A nanobody against a DUF4054 domain-containing protein from Oscillospiraceae

A tyrosine on one of the target's helices met all three CDR loops of the starting nanobody, amid a mostly helical surface of leucines, polar residues and charges. All structures and binding outcomes here came from computation, not measurement.

Target: MSLKNVTDRFLMLSGLGESDLKRWTPLCRDSLEYIESRLKNKDNSNENVCRISSAAAALAYYSYCLTTGTSGNPKRFKAGDIEIEQDYTQLTESAKALWLCEKEKISDLLKEEGFYFGRIIT

Starting binder: QVQLQESGGGLVQPGGSLRLSCAASGSIFSINFNGWYRQAPGKQREPVAISILGQFIHYAEPVKGRFTISRDNAQNKVYLQMNSLKPEDTAVYYCWLDELFGDDESWGQGTQVTVSS

Here is the predicted structure of the unmutated complex.
Amino acid sequence: MSLKNVTDRFLMLSGLGESDLKRWTPLCRDSLEYIESRLKNKDNSNENVCRISSAAAALAYYSYCLTTGTSGNPKRFKAGDIEIEQDYTQLTESAKALWLCEKEKISDLLKEEGFYFGRIIT
Amino acid sequence: QVQLQESGGGLVQPGGSLRLSCAASGSIFSINFNGWYRQAPGKQREPVAISILGQFIHYAEPVKGRFTISRDNAQNKVYLQMNSLKPEDTAVYYCWLDELFGDDESWGQGTQVTVSS
């Protein structure tokens, strides 16, 4: 899967610029690698790659919102004539909803969830 | 559904230490997103320490350098070591887990930490 597709979509979701990629590309990479570890088939080079990349970006964005919410230094924005302090609780909830939506879109590509196989490890 | 149970809270003097423990039980899962939140009276619940995919650990600024999150995957436990405790750390502390590919996120019932002389 292409990391570039993931980072491009992550920038779109987060509103960050390319100057931020050095800082956040590791998060995008780890998110992609985690999803790839859960795929039934390692060879998903066809039309499934877009769905996988979209889900990885959503996971990275959710992770990003969790990370920025714990920093204690939320960014303030001015948007037109209003002053905005980002509410990281609302952003994190929206990011989770997006992740859940994207996860469902790739559910046919994923290994069976671990709670059926969890009895094996005990 | 994963069940989370915190322990290790209590009353401690300023400068003291506590170690919170969170045991995960129920369905088997991979602990990939986990952390600790806290809620002081009259305030919103806030993140304290978040572990993301085992690689990204982030601490809230007020606790950075004093608190350490860790986990034991073999025992399905997550810990929060709290050192140099201050009165402003007084809160109910909640264990949090998101299974990502399982059910929704899970929260513990909370454990009270009180820092007072």
């Amino acid at each position: 899967m292409s990391l570039k597709n993931v980072t491009d979509r992550f920038l779109m979701l987060s509103g960050l610029g390319e100057s931020d990629l050095k800082r956040w590309t590791p998060l995008c990479r780890d998110s992609l690698e985690y999803i790839e570890s859960r795929l039934k088939n390692k060879d998903n080079s066809n039309e499934n790659v877009c769905r996988i990349s979209s889900a990885a970006a959503a996971l990275a964005y959710y992770s990003y919102c969790l990370t920025t919410g714990t920093s204690g230094n939320p960014k303030r924005f001015k948007a037109g004539d209003i002053e905005i302090e980002q509410d990281y609780t609302q952003l994190t909830e929206s990011a989770k909803a997006l992740w859940l939506c994207e996860k469902e879109k790739i559910s046919d590509l994923l290994k069976e969830e671990g709670f059926y196989f969890g009895r094996i490890i005990t | 559904q994963v069940q989370l149970q915190e322990s290790g809270g209590g009353l401690v003097q300023p400068g003291g230490s506590l170690r919170l423990s969170c045991a995960a039980s129920g369905s088997i899962f991979s602990i990939n997103f986990n952390g600790w939140y806290r809620q002081a009276p009259g305030k919103q619940r806030e993140p304290v320490a978040i572990s993301i995919l085992g690689q990204f650990i982030h601490y809230a600024e007020p606790v950075k350098g004093r608190f350490t999150i860790s986990r034991d995957n073999a025992q399905n436990k997550v810990y929060l070591q709290m050192n140099s405790l201050k009165p402003e750390d007084t809160a109910v502390y909640y264990c949090w887990l998101d299974e990502l590919f399982g059910d929704d996120e899970s929260w513990g019932q909370g454990t009270q930490v009180t820092v007072s002389s």

Numbering is sequential along each chain, not by an antibody scheme. Each mutant was made from and compared with the template, the best design so far.

1. In p.Asn32Gln/p.Phe33Tyr/p.Leu100Arg, binder Asn32 had hydrogen-bonded to target Tyr34, Phe33 had touched Leu59, Tyr62, Ser63 and Leu66, and Leu100 had met Tyr34, Leu59, Trp99 and Lys103. The predicted consequence for complex formation was a loss. No reliable pose emerged, and no single substitution could be blamed.

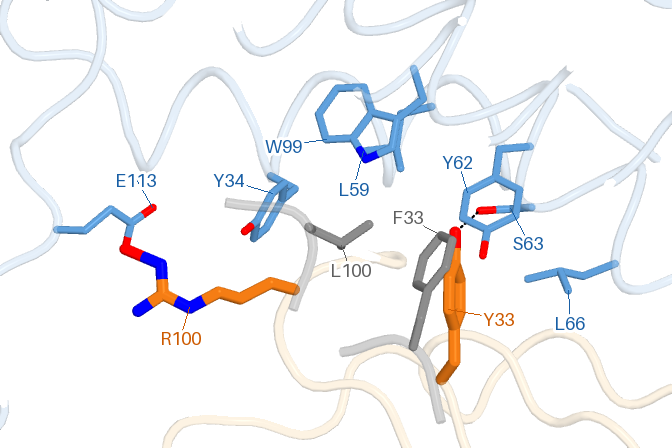
The p.Phe33Tyr/p.Leu100Arg substitutions near target Tyr34, Tyr62 and Trp99, with old side chains gray, new ones orange and target residues blue. In every panel, a dashed line is a polar contact in that particular model; the description keeps to bonds found in a majority of the models.

2. In CDR3, p.Phe101Met replaced a ring lying against target Tyr34, Arg38, Trp99, Lys103 and Leu110. There was reason to expect much stronger binding. Methionine touched the same residues, so its flexible chain perhaps simply fitted among them better. This mutant became the template.

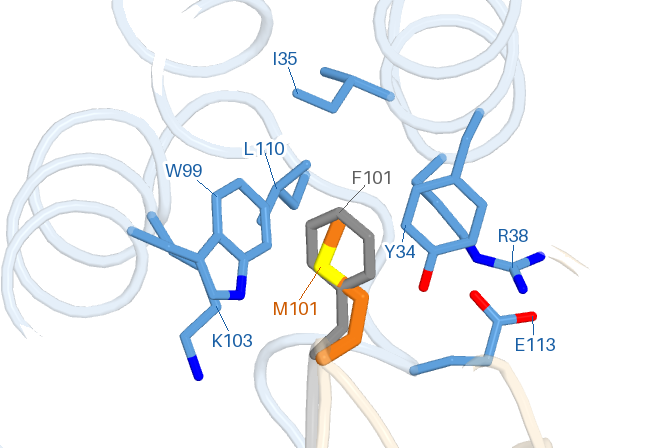
The p.Phe101Met substitution among target Tyr34, Arg38, Trp99 and Leu110.

3. Before p.Phe29Ile/p.Phe33Val/p.Asp98Thr, binder Phe29 touched target Tyr116, Phe33 lay on the helix bearing Tyr62 and Leu66, and Asp98 bonded to Tyr62 and Lys96. So edited, the binder was predicted to bind far less strongly. It could not be placed with confidence, leaving the separate effects unknown.

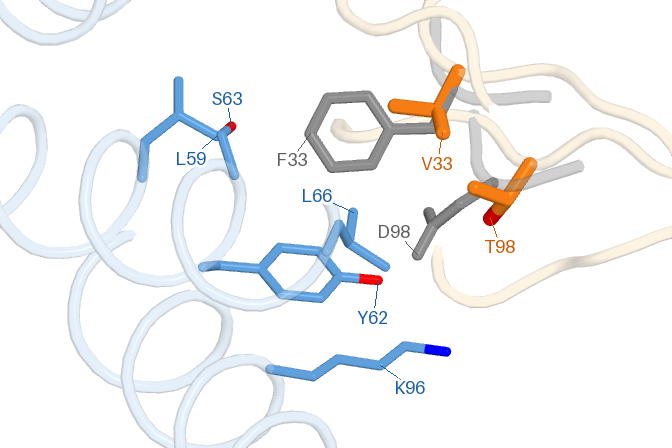
The p.Phe33Val/p.Asp98Thr substitutions near target Tyr62, Leu66 and Lys96.

4. With p.Phe29Ala/p.Leu53Phe/p.Asp98Val, binder Phe29 and Asp98 changed again, along with CDR2 Leu53, which had touched target Asp30 and Tyr34. Introducing these raised predicted binding. Ala29 and Val98 made no lasting contacts, while Phe53 additionally reached target Leu27, Ser31 and Leu59. Credit could not be divided from this mutant alone, and all three were carried forward.

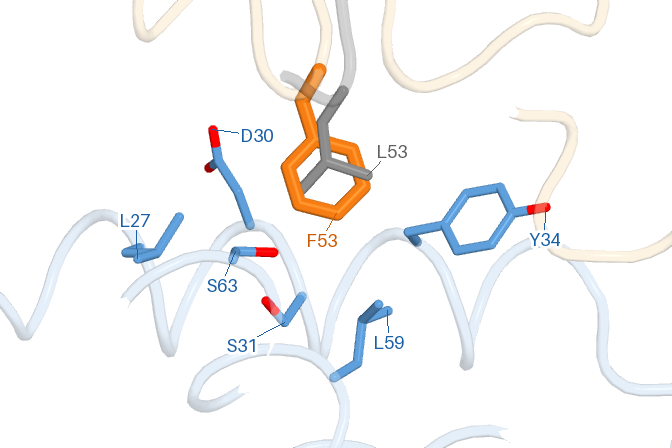
The p.Leu53Phe substitution among target Leu27, Asp30, Ser31, Tyr34 and Leu59.

5. The p.Leu100His substitution removed a CDR3 leucine that nestled against target Tyr34, Leu59 and Trp99 and bonded to Lys103 through its backbone. The computed result was a large loss in complex formation. Histidine found no stable partner and the binder shifted, suggesting that a polar ring suited this hydrophobic patch poorly.

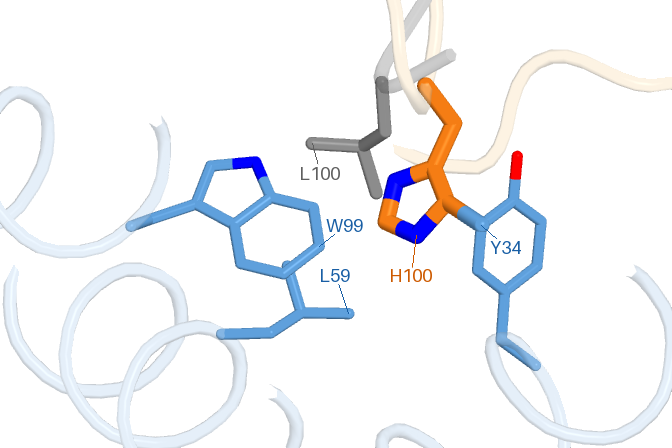
The p.Leu100His substitution beside target Tyr34, Leu59 and Trp99.

6. In p.Leu100Lys, the same leucine on the target's Tyr34, Leu59 and Trp99 patch became a long cation. Binding was expected to be much weaker. Lysine left the patch and only grazed target Glu113, probably because burying its charge would have been costly.

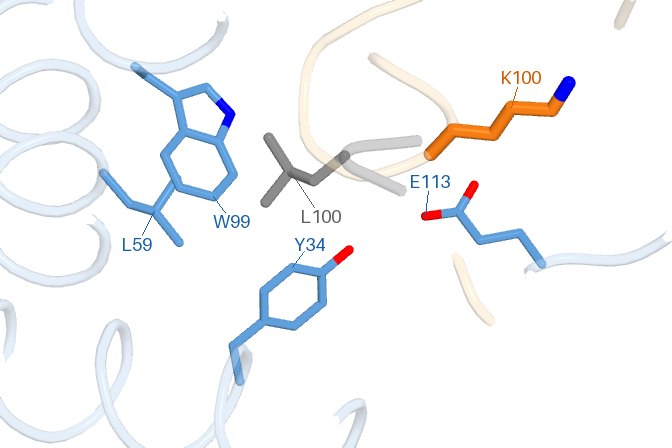
The p.Leu100Lys substitution with target Tyr34, Leu59, Trp99 and Glu113.

7. In CDR1, p.Asn32Gly removed a side chain that rested on target Tyr34 in the template. This binder was modelled to bind less strongly. Glycine scarcely reached the tyrosine, and binder Leu100 lost its backbone bond to target Lys103. Lost packing and a looser loop were plausible causes.

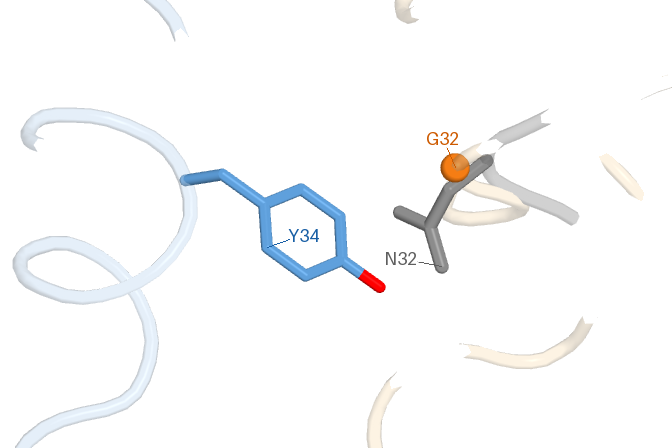
The p.Asn32Gly substitution beside target Tyr34.

8. The p.Asn32Asp substitution gave that neighbor of target Tyr34 a negative charge with little change in shape. Introducing it left predicted binding about intact. Aspartate lay against the tyrosine and hydrogen-bonded to it, apparently filling the same role. The template kept Asn32.

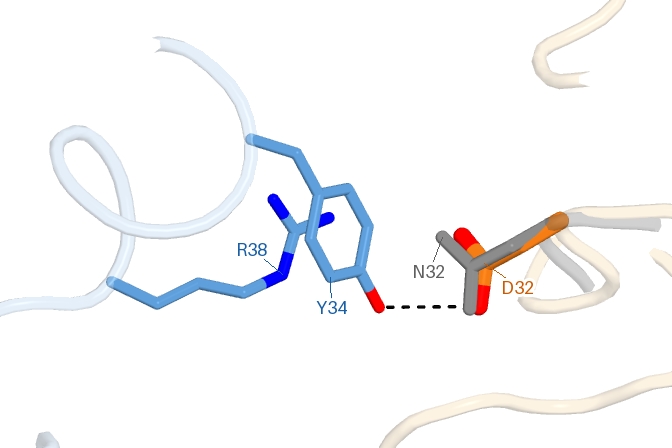
The p.Asn32Asp substitution near target Tyr34 and Arg38.

9. The reversion p.Phe53Leu took away the ring spanning target Leu27, Asp30, Ser31, Tyr34 and Leu59. Its predicted effect on complex formation was a loss. Leucine retained only Asp30 and Tyr34. This isolated a benefit of Phe53, most likely its broader coverage of two target helices.

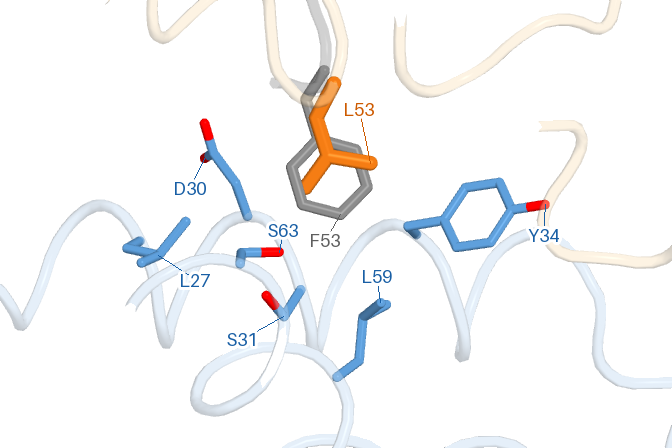
The p.Phe53Leu substitution among target Leu27, Asp30, Ser31, Tyr34 and Leu59.

10. With p.Asn32Ile, a branched hydrophobe replaced the asparagine against target Tyr34. There was reason to expect weaker binding. Isoleucine touched Tyr34 and Trp99, but the pose moved, separating binder Phe53 from target Leu27 and binder Leu100 from target Leu59. The position seemed to prefer a small polar side chain.

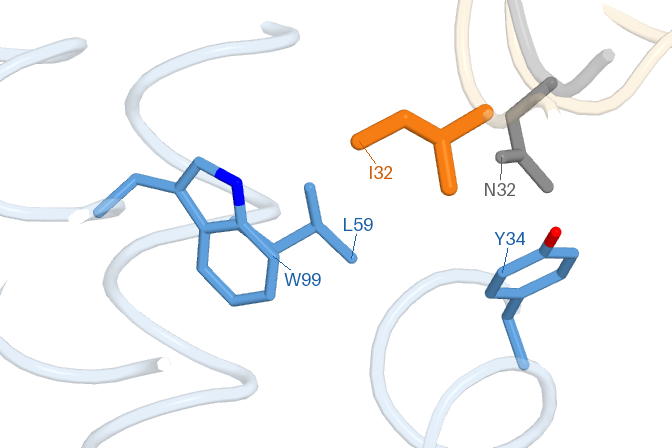
The p.Asn32Ile substitution near target Tyr34, Leu59 and Trp99.

11. The p.Phe33Ile substitution replaced a CDR1 ring that by then touched target Tyr62 and Leu66. The edited binder was predicted to bind far less strongly. Isoleucine held only Leu66, presumably lacking the reach and flat face to meet Tyr62.

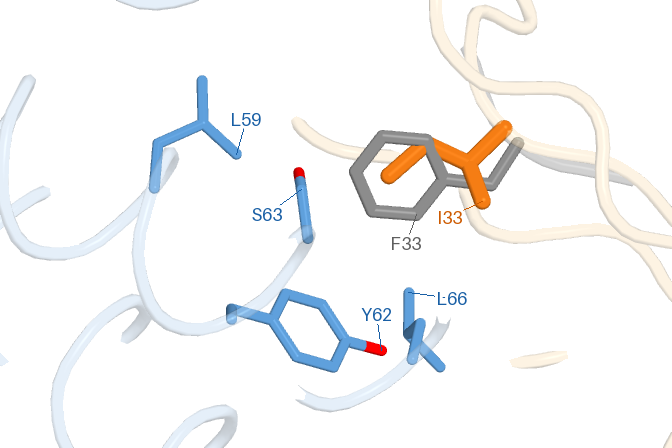
The p.Phe33Ile substitution beside target Tyr62 and Leu66.

12. In CDR2, p.Ile52Trp enlarged a side chain that sat against target Leu66. Introducing it sharply lowered computed binding. No dependable pose remained to explain why, though the indole may have been too bulky for the space.

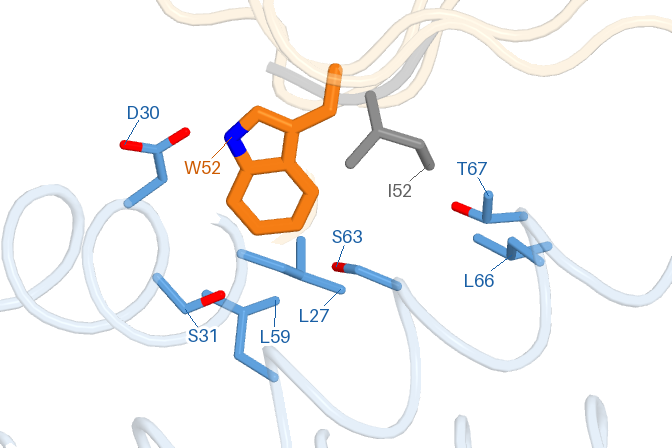
The p.Ile52Trp substitution near target Leu59, Ser63, Leu66 and Thr67.

13. In p.His58Asp, an acid replaced the CDR2 histidine touching target Thr67 and Thr70. The prediction showed essentially no difference in complex formation. Aspartate touched target Thr67 and Ser71, suggesting that this polar edge accepted either residue. His58 stayed in the template.

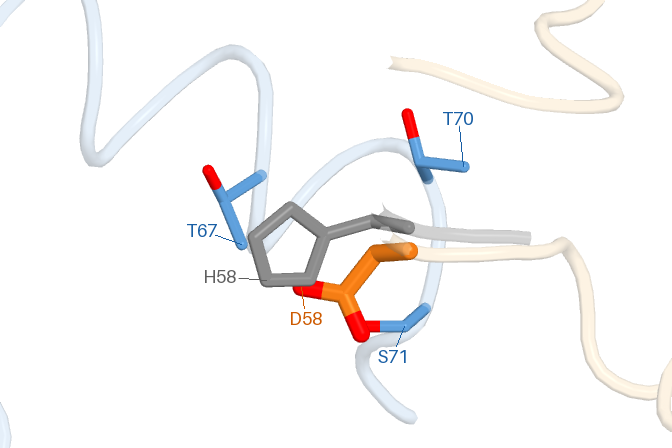
The p.His58Asp substitution near target Thr67, Thr70 and Ser71.

14. The p.Met101Trp substitution put the largest side chain where methionine had met target Tyr34, Arg38 and Leu110. Much weaker binding was expected. Tryptophan kept Arg38 and Leu110, reached Tyr116 and made a backbone bond to Lys103, but lost Tyr34. Like the original phenylalanine, it may have been too broad and rigid here.

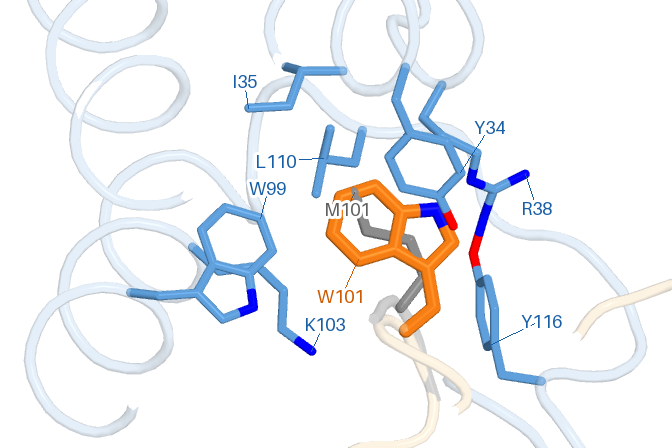
The p.Met101Trp substitution among target Tyr34, Arg38, Leu110 and Tyr116.

15. Before p.Ser30Met/p.Phe56Gln/p.Leu100Asn, binder Ser30 brushed target Phe117, Phe56 lay on Pro26, Leu27 and Asp30, and Leu100 occupied its hydrophobic patch. The mutant was modelled to bind far less strongly. In a shifted pose, Gln56 hydrogen-bonded to target Asp30 and the Pro26 backbone, Met30 had no consistent partner, and Asn100 only grazed target Lys103. Mutants 5 and 6 made the loss of Leu100 a likely, though unisolated, cause.

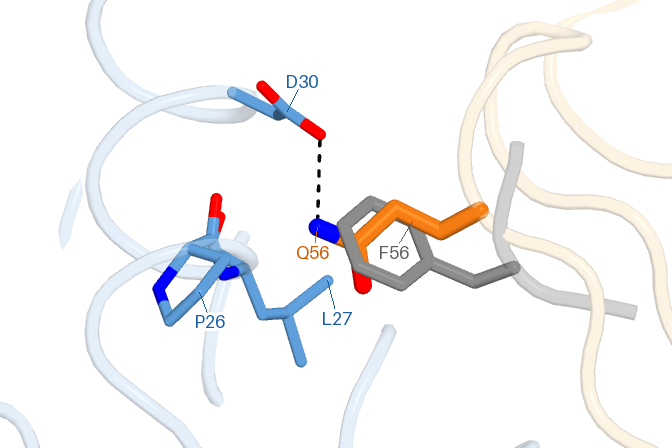
The p.Phe56Gln substitution beside target Pro26, Leu27 and Asp30.

16. In CDR3, p.Glu99Met replaced a glutamate that lightly touched target Tyr116 and Phe117. Introducing it lowered predicted binding. Methionine made no persistent contact, and binder Phe53 lost target Leu27. The contacts offered no clear explanation.

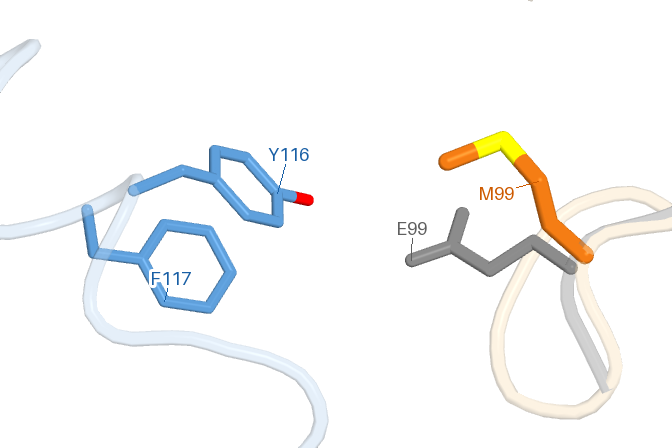
The p.Glu99Met substitution near target Tyr116 and Phe117.

17. The p.Phe56Tyr substitution added a hydroxyl to the CDR2 ring on target Pro26, Leu27 and Asp30. The computed consequence for complex formation was a gain. Tyrosine still lay on Leu27 and Asp30 and hydrogen-bonded to Asp30 and the Pro26 backbone, so it probably benefited from combining packing with polar bonds. It was carried forward.

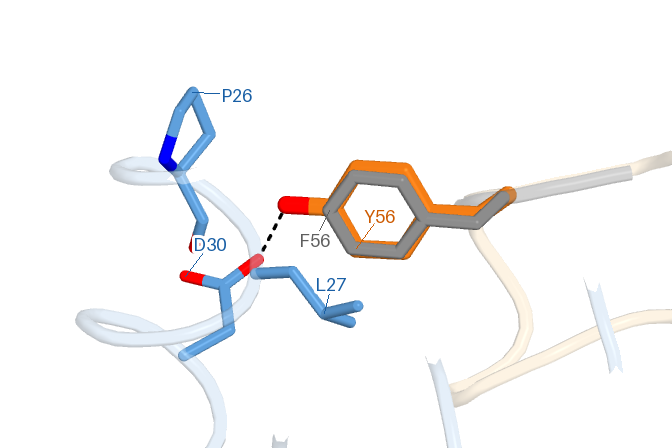
The p.Phe56Tyr substitution beside target Pro26, Leu27 and Asp30.

The best design was mutant 17, carrying p.Phe29Ala/p.Leu53Phe/p.Phe56Tyr/p.Asp98Val/p.Phe101Met. Its interface was modelled with confidence, and its predicted binding was far stronger than that of the starting binder.

Final binder: QVQLQESGGGLVQPGGSLRLSCAASGSIASINFNGWYRQAPGKQREPVAISIFGQYIHYAEPVKGRFTISRDNAQNKVYLQMNSLKPEDTAVYYCWLVELMGDDESWGQGTQVTVSS

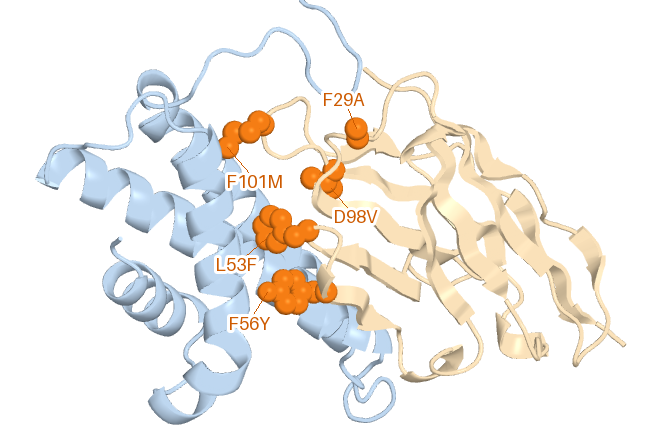
The whole final complex, with the target pale blue, the binder pale orange and side chains that differ from the start as orange spheres.

The predictions favored a well-fitted, mostly hydrophobic cover around target Tyr34 and the neighboring helices. In CDR3, that meant leucine at 100 against target Leu59 and Trp99, and flexible methionine at 101 against Arg38 and Leu110. Aromatic rings were preferred at binder 33, facing target Tyr62 and Leu66, and at 53, spanning Leu27 to Leu59, while tyrosine at 56 added hydrogen bonds to Pro26 and Asp30. Binder position 32 suited asparagine or aspartate, and 58 tolerated histidine or aspartate. The predictions argued against polar or charged residues at 100, large rings at 52 or 101, aliphatic replacements at 33 or 53, glycine or isoleucine at 32, and methionine at 99.